# A nanobody against a Fructilactobacillus MucBP domain

The target is a MucBP domain-containing protein from Fructilactobacillus, and the sequence used here may be a single domain of it.

Target sequence: MGPRQRVTASQTIIVHYQDTDGKAIEGLSDKQITGEVGDPYVIDTPDDVPGYKYQKSTIPLQGTFTADQSAVVTYQKNQ

Starting nanobody (VHH): QVQLVESGGGLVQAGGSLRLSCAASGRTSSIIAMGWFRQAQGKEREFVATIILRVDYTYYTNSVKGRFTISRDDATNTVYLQMNSLKPEDTAIYYCAAILAGFASSLRDQDSYYYWGQGTQVTVSS

This is the structural model for those sequences.
Amino acid sequence: MGPRQRVTASQTIIVHYQDTDGKAIEGLSDKQITGEVGDPYVIDTPDDVPGYKYQKSTIPLQGTFTADQSAVVTYQKNQ
Amino acid sequence: QVQLVESGGGLVQAGGSLRLSCAASGRTSSIIAMGWFRQAQGKEREFVATIILRVDYTYYTNSVKGRFTISRDDATNTVYLQMNSLKPEDTAIYYCAAILAGFASSLRDQDSYYYWGQGTQVTVSS
């Protein structure tokens, strides 16, 4: 195969924001971002989500695009 | 409402250096990353460098790696672009831009940046 021309294939990260039960969080909708392999991304974890605190993410909150993937960002309900 | 103001542009000989500043004011706590873009006359605006504020992660386009350094001063809400070993092809209007909280973002994509400064001209002569 000859060398790939730009376009480096676009990669998509779908970011799912949810609570620890897997339910959607009001006011914090899912996001989709795209980039070329090697491009940097950031996944925001807002700290002003009423009644919730960021717990974890299934991929790093900062990194580079490698392949299509999903990120699951989990918030824990405050006690 | 965030306002971004660039400064530090000017005319410099090839091989010289300039330091650009971008001062942010207003609701600056909503900013999660700041970056620099540039636009040469007759060309599309292109990504230069970005910094993620909470973790000091930096990223540079290939043509400026090793020559440009992005940094920040949290006390003054200011981001800097130190430009060394300048070349004529670095001639452009340089824009500061900010990514806001509440978004997952591709840092290289100008559409990820919500607020923009007015730009500062950098001219590198042979």

Both chains are numbered sequentially, so nanobody positions do not follow an antibody numbering scheme. The site centres on the target strand from Gly38 to Ile43 and the acidic loop that follows, from Asp44 to Asp47. It is flanked by target Val15, Lys31 and Ile33 to Gly35, and by Gln62 to Phe65. The starting binder pairs its CDR3 backbone with the central strand, while CDR2 lies against target Pro40, Val42 and Gln62.

All structures and effects described here come from computation, not from experiment. Each round makes replacements in the current lead, the best binder so far, and is compared with it.

Round 1. Flag on Y57F/F103Y/L107P: possible large affinity loss, as predicted. No reliable complex emerges. In the starting binder, CDR3 Leu107 lies against target Pro40, Tyr41 and Val42 and forms a backbone hydrogen bond with Pro40. Proline has no amide hydrogen and restricts the backbone, so it plausibly disrupts this pairing, although the other replacements may contribute. The starting design remains the current lead.

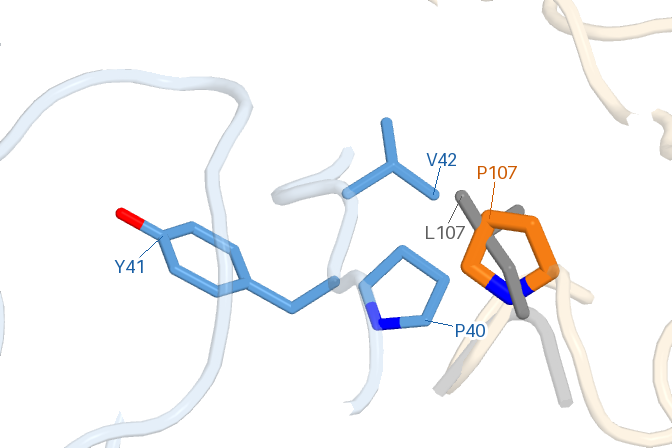
L107P beside target Pro40, Tyr41 and Val42, with the old side chain gray, the new one orange and the target blue. Dashes in these pictures mark polar contacts in a single prediction; the text goes by what most predictions agree on, which may be fewer bonds.

Round 2. Following R54V/Y59K/R108V, the binder is predicted to bind far more weakly, and its placement becomes uncertain. CDR3 Arg108 gives up its salt bridge with target Asp39, and CDR2 loses the Tyr59 ring that covers target Pro40. Arg54, also in CDR2, only grazes the target at this stage. The effects cannot be separated, and the variant is dropped.

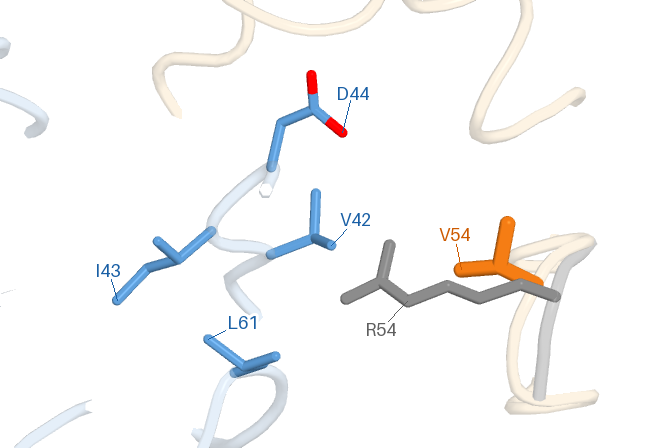
R54V, overlaid on the earlier pose, near target Val42, Ile43, Asp44 and Leu61.

Round 3. For the S106N variant, the predicted strength of binding grows greatly. Like serine, asparagine at this CDR3 position hydrogen-bonds to the backbone of target Thr34 and touches Phe65. Its longer amide side chain also reaches target Asp39, resting against it and forming a hydrogen bond, which probably explains much of the gain. Binder Tyr59 meanwhile acquires a hydrogen bond to the backbone of target Gly38. The variant becomes the current lead.

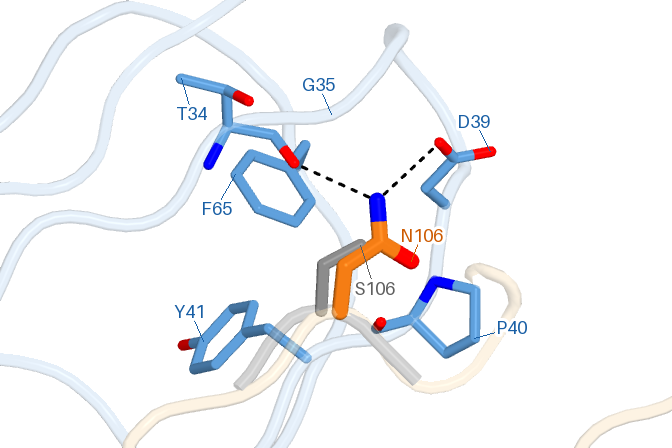
S106N among target Thr34, Gly35, Asp39 and Phe65.

Round 4. From what the model says, I52P/Y59L/N106L likely diminishes binding sharply, leaving no dependable pose. Leucine at 106 is about the size of asparagine, but its side chain cannot hydrogen-bond to target Thr34 or Asp39. Leu59 likewise lacks a hydroxyl for target Gly38, and proline may distort CDR2 where Ile52 meets target Val42 and Gln62. None is retained.

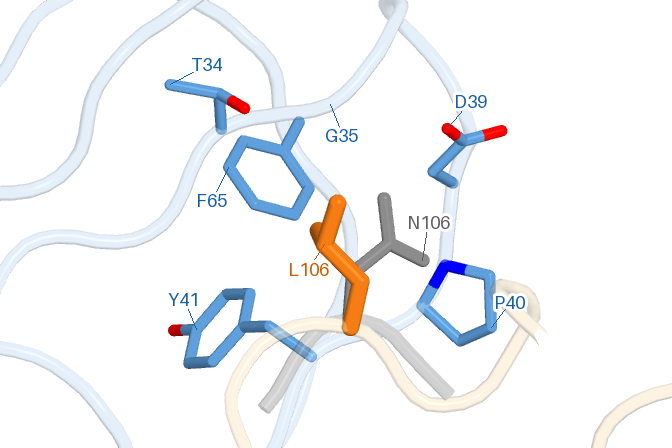
N106L, overlaid on the earlier pose, near target Thr34, Asp39 and Phe65.

Round 5. Judged against the current lead, I52T/A101R/F103R confers improved predicted binding. CDR3 Ala101 hardly reaches the target, whereas Arg101 forms salt bridges with target Asp47 and Asp48. Binder Thr52 still meets target Val42 and Gln62, and Arg103 keeps the backbone hydrogen bond that phenylalanine makes with target Asp44. Charge pairing with the acidic loop is the likeliest explanation, though no replacement is tested alone. All three are carried forward.

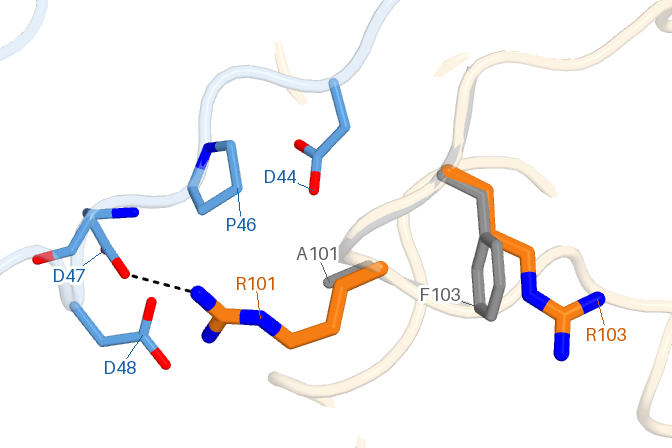
A101R and F103R beside target Asp44, Pro46, Asp47 and Asp48.

Round 6. Flag on T52Y/Y59L/R103I: a large predicted affinity loss, with no trustworthy binding mode. Tyrosine may be too bulky for the space binder Thr52 occupies beside target Val42 and Gln62, and Leu59 again forfeits the hydrogen bond to target Gly38. Arg103 binds through its backbone, so the contacts say little about isoleucine there. The current lead stands.

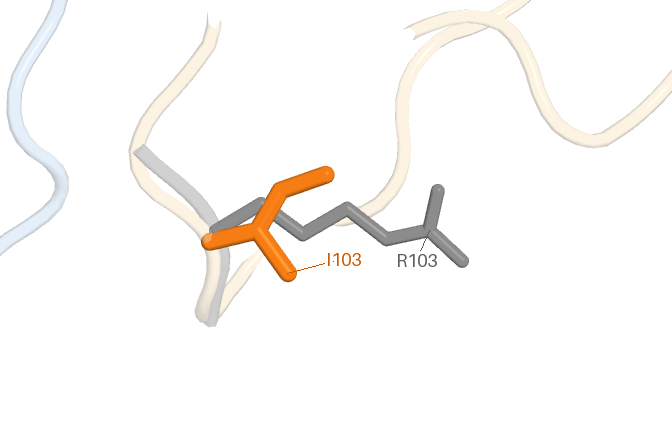
R103I, with no target residue close enough to be drawn.

Round 7. Following Y59I/G102S/A104Y, the binder is expected to bind much more weakly, and its pose shifts. CDR3 Ala104 nestles against target Ile33 and Ile43; tyrosine instead lies against Ile33 and Val42, suggesting that its ring does not fit the original recess. Binder Ser102 loses glycine's backbone hydrogen bond to target Asp44, and Ile59 stays on target Pro40 without bonding to Gly38. New contacts in the shifted pose evidently do not compensate, and the variant is set aside.

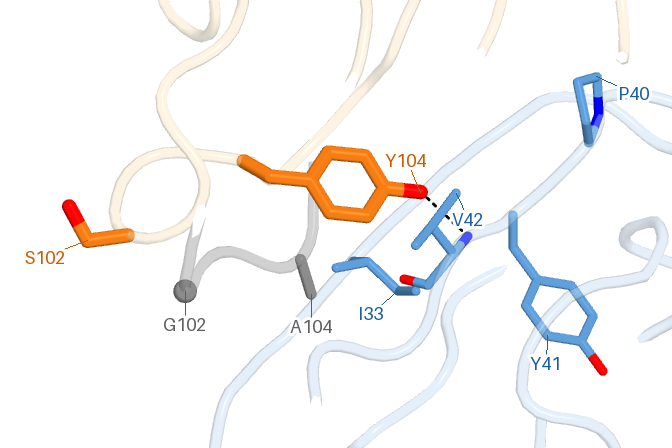
A104Y and G102S near target Ile33, Pro40, Tyr41 and Val42, with the old binder overlaid on the new pose.

Round 8. For the R54Y variant, the predicted strength of binding shrinks. In the current lead, binder Arg54 forms a salt bridge with target Asp44, whereas tyrosine makes no lasting contact. Binder Arg101 takes up Asp44 but releases Asp48, and Thr52 loses touch with target Val42 and Gln62. This single replacement suggests that positive charge at 54 helps seat CDR2 beside the acidic loop. Arginine stays.

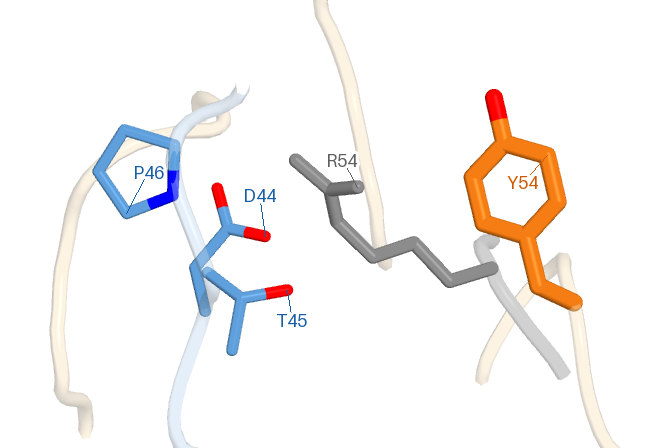
R54Y beside target Asp44, Thr45 and Pro46.

Round 9. From what the model says, Y59F/L107I/R108P likely weakens binding severely, and no convincing complex forms. The first two replacements look conservative, but Phe59 lacks the hydroxyl for target Gly38, and Ile107 branches next to the backbone that pairs with target Pro40. Proline at 108 may strain the same CDR3 segment. The current lead is unchanged.

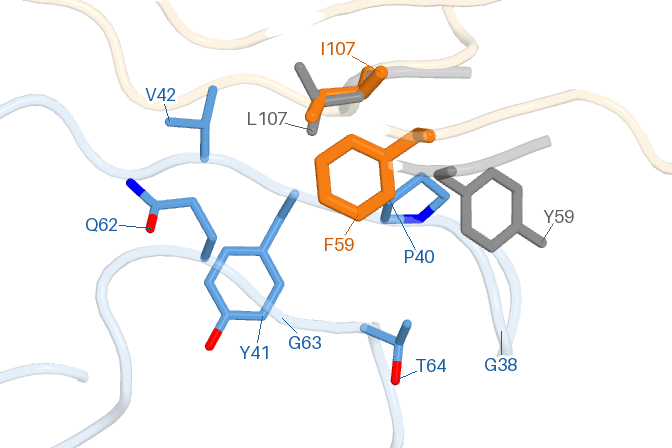
L107I and Y59F near target Gly38, Pro40, Tyr41 and Val42.

Round 10. Judged against the current lead, R54Q/Y59F/L107Y confers greatly diminished predicted binding, without a settled pose. Neutral Gln54 cannot form a salt bridge with target Asp44, Phe59 cannot hydrogen-bond to target Gly38, and Tyr107 may crowd the surface from Pro40 to Val42 that leucine covers. Any of these could contribute, and all are discarded.

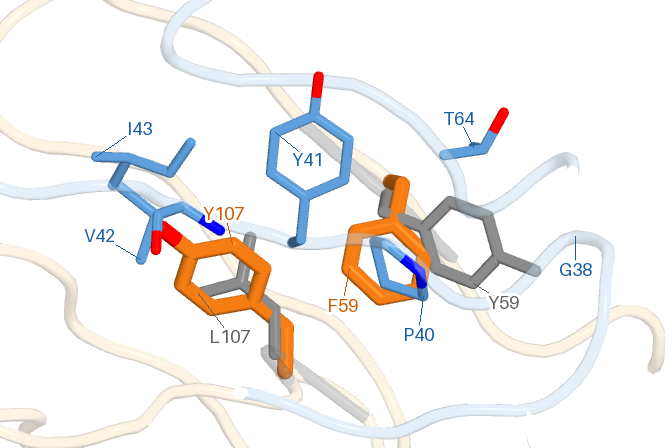
L107Y and Y59F, overlaid on the earlier pose, near target Gly38, Pro40, Tyr41 and Val42.

Round 11. Flag on Y57I: a predicted affinity loss. In the current lead, CDR2 Tyr57 lies across target Gln62 and Gly63 and hydrogen-bonds to the Gly63 backbone. The shorter, nonpolar isoleucine merely brushes Gln62. The binder also loses the Arg54 salt bridge, the Tyr59 hydrogen bond and the Thr52 contact with target Val42, so Tyr57 appears to steady the whole loop. It is kept.

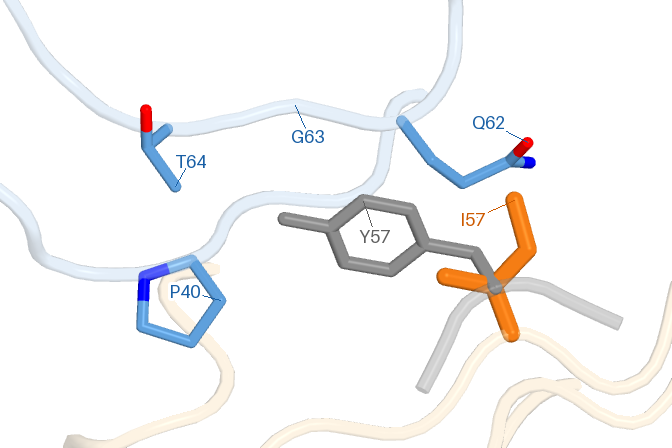
Y57I near target Pro40, Gln62, Gly63 and Thr64.

Round 12. Following R101P/G102W/L107K, the binder is predicted to bind far more weakly. Pro101 abandons the salt bridges with target Asp47 and Asp48, and binder Arg54 loses its own with Asp44. Trp102 preserves the backbone hydrogen bond to Asp44. Lys107 still pairs with target Pro40 and adds a hydrogen bond to Gln62, but leaves Tyr41. Lost charge pairing is a likely cause, and the variant goes no further.

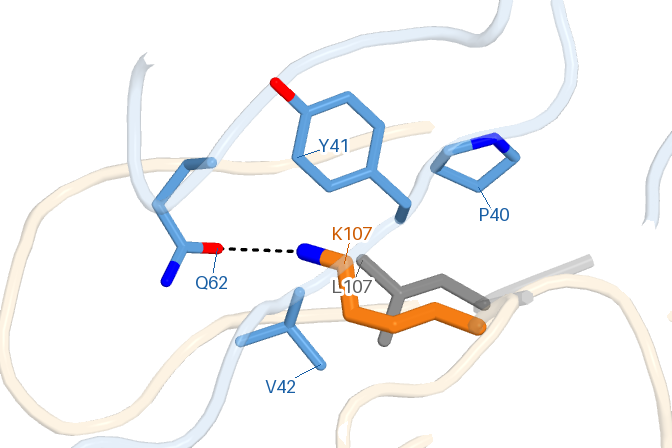
L107K beside target Pro40, Tyr41, Val42 and Gln62.

Round 13. For the Y57W/N106Q/L107S variant, the computed strength of binding shrinks drastically, and the binder cannot be placed reliably. Gln106 retains an amide, but its extra carbon may carry it past target Thr34 and Asp39. Ser107 is too small to cover the target strand as leucine does, and Trp57 lacks tyrosine's hydroxyl for target Gly63. The current lead holds.

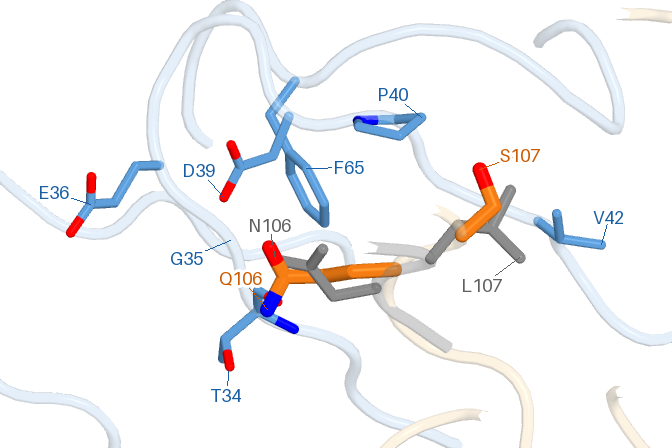
N106Q and L107S near target Thr34, Asp39, Pro40, Val42 and Phe65.

Round 14. From what the model says, Y57W/Y59V/L107F likely diminishes binding greatly, with no credible pose. Both CDR2 tyrosines, which hydrogen-bond to the backbone of target Gly63 and Gly38, are gone, and a rigid ring replaces Leu107 over target Pro40. Hydrophobic character alone seems insufficient across these positions, and the replacements are rejected.

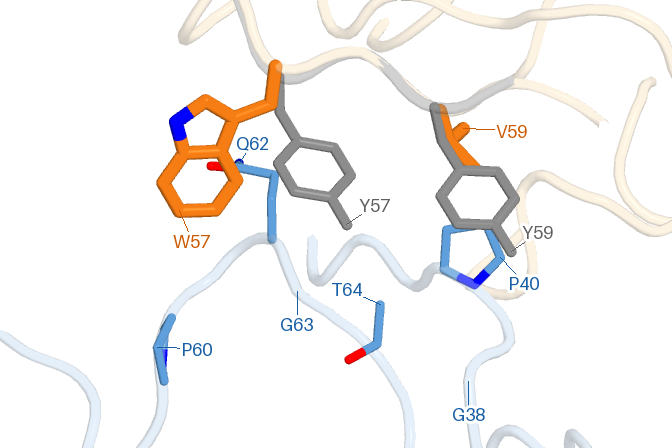
Y57W and Y59V, overlaid on the earlier pose, near target Gly38, Pro40, Gln62 and Gly63.

Round 15. Judged against the current lead, T52Q/R103K/S105Y confers essentially no change in predicted binding. Binder Lys103 reaches target Tyr17, Leu28, Ser29 and Lys31, hydrogen-bonding to Tyr17 and Ser29. Tyr105 keeps its backbone pairing with target Val42 and also leans against that residue. However, binder Gln52 leaves target Gln62, and Tyr57 lets go of Gly63. Gains in CDR3 may be cancelled by losses in CDR2, and the variant is not adopted.

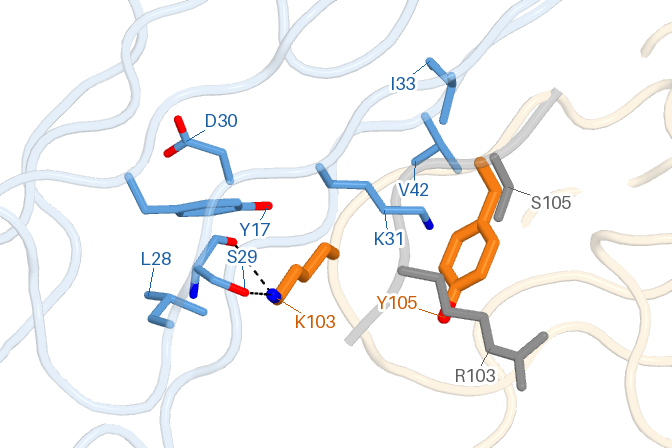
R103K and S105Y near target Tyr17, Leu28, Ser29, Lys31 and Val42.

Round 16. Flag on Y57Q/A104Y/R108Q: a large predicted affinity loss, with the pose unresolved. Tyrosine again replaces the small Ala104 beside target Ile33 and Ile43, where crowding is plausible, and Gln57 removes the ring lying over target Gln62 and Gly63. Binder Arg108 now only rests against target Pro40, making its replacement a less obvious cause. Nothing is carried forward.

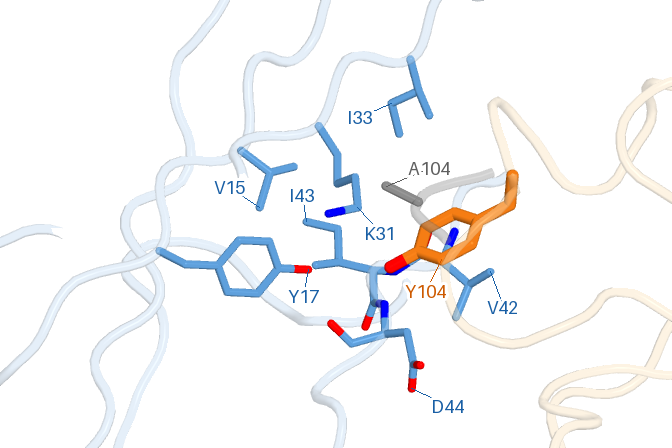
A104Y, overlaid on the earlier pose, near target Val15, Lys31, Ile33 and Ile43.

Round 17. Following I32L/S105A/R108A, the binder is predicted to bind more strongly. The replaced positions keep their contacts: CDR1 Leu32 with target Val42 and Asp44, Ala105 with the Val42 backbone, and Ala108 with Pro40. Elsewhere, binder Tyr59 gains target Thr64, while Arg101 exchanges Asp48 for Asp44. The contacts do not clearly explain the gain, but neither the hydroxyl at 105 nor the charge at 108 appears necessary. This variant becomes the current lead.

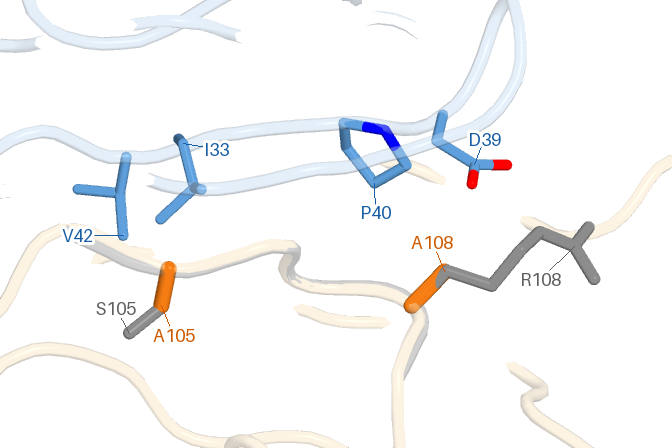
S105A and R108A near target Ile33, Asp39, Pro40 and Val42.

Round 18. For the L32E/Y59F/R103K variant, the predicted strength of binding shrinks. Binder Glu32 still touches target Val42 but brings negative charge close to Asp44. Phe59 retains target Pro40 and Thr64 while losing the hydrogen bond to Gly38, and Lys103 simply keeps the backbone bond with Asp44. Repulsion and the missing hydroxyl are both plausible causes. The current lead is retained.

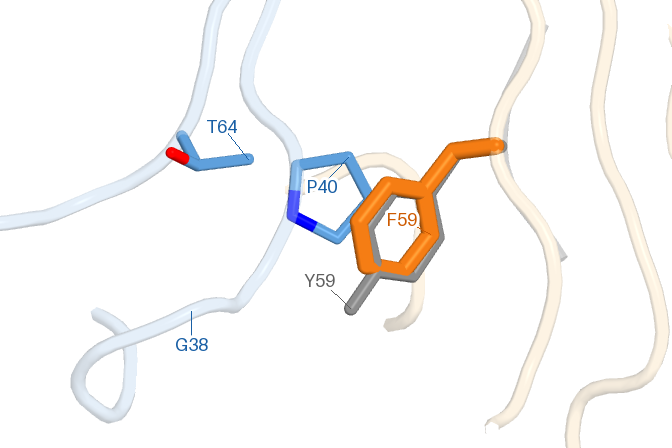
Y59F beside target Gly38, Pro40 and Thr64.

Round 19. From what the model says, R54L/Y59I/A105M likely diminishes binding substantially. Leu54 gives up arginine's salt bridges with target Asp44 and Asp47. Ile59 keeps target Pro40 but loses Gly38 and Thr64, and binder Tyr57 slips off target Gly63. Met105 adds side-chain contact with target Val42, apparently too little to offset the loosened CDR2. The variant is dropped.

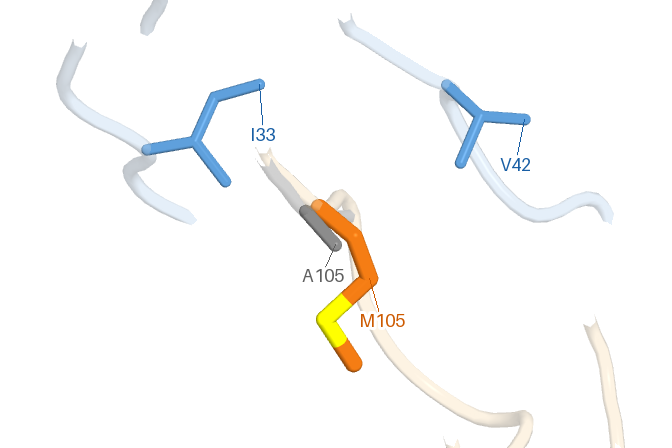
A105M beside target Ile33 and Val42.

The best design overall is that of round 17, which carries I32L/I52T/A101R/F103R/S105A/S106N/R108A. It is predicted to bind far more strongly than the starting nanobody, and its interface is modelled with confidence.

Final sequence: QVQLVESGGGLVQAGGSLRLSCAASGRTSSILAMGWFRQAQGKEREFVATITLRVDYTYYTNSVKGRFTISRDDATNTVYLQMNSLKPEDTAIYYCAAILRGRAANLADQDSYYYWGQGTQVTVSS

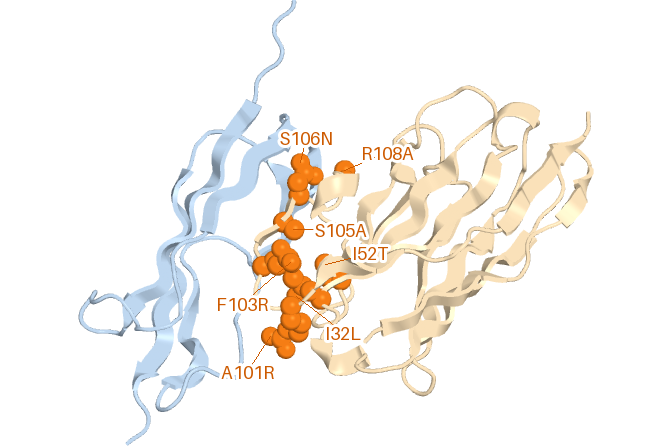
The final complex, with the target pale blue, the binder pale orange and side chains that differ from the start as orange spheres.

The predictions favor a binder whose CDR3 backbone pairs with target Pro40, Val42 and Asp44. Along this segment, they favor a small residue at binder position 104 against target Ile33 and Ile43, asparagine at 106 bridging target Thr34 and Asp39, and leucine at 107 over Pro40 to Val42. Arginines at binder positions 54 and 101 suit the target's acidic loop. Tyrosines at 57 and 59 combine a flat ring with hydrogen bonds to the backbone of target Gly63 and Gly38. Leucine at 32 and threonine at 52 fit beside target Val42, while positions 103, 105 and 108 appear more tolerant.

The predictions disfavor negative charge near target Asp44, loss of either of those arginines or tyrosines, bulk at binder position 104, and proline in the contacting loops. Single replacements support the choices at 54, 57 and 106. The rest, including Tyr59 and Leu107, whose every replacement accompanies a predicted loss, are inferred from combined changes.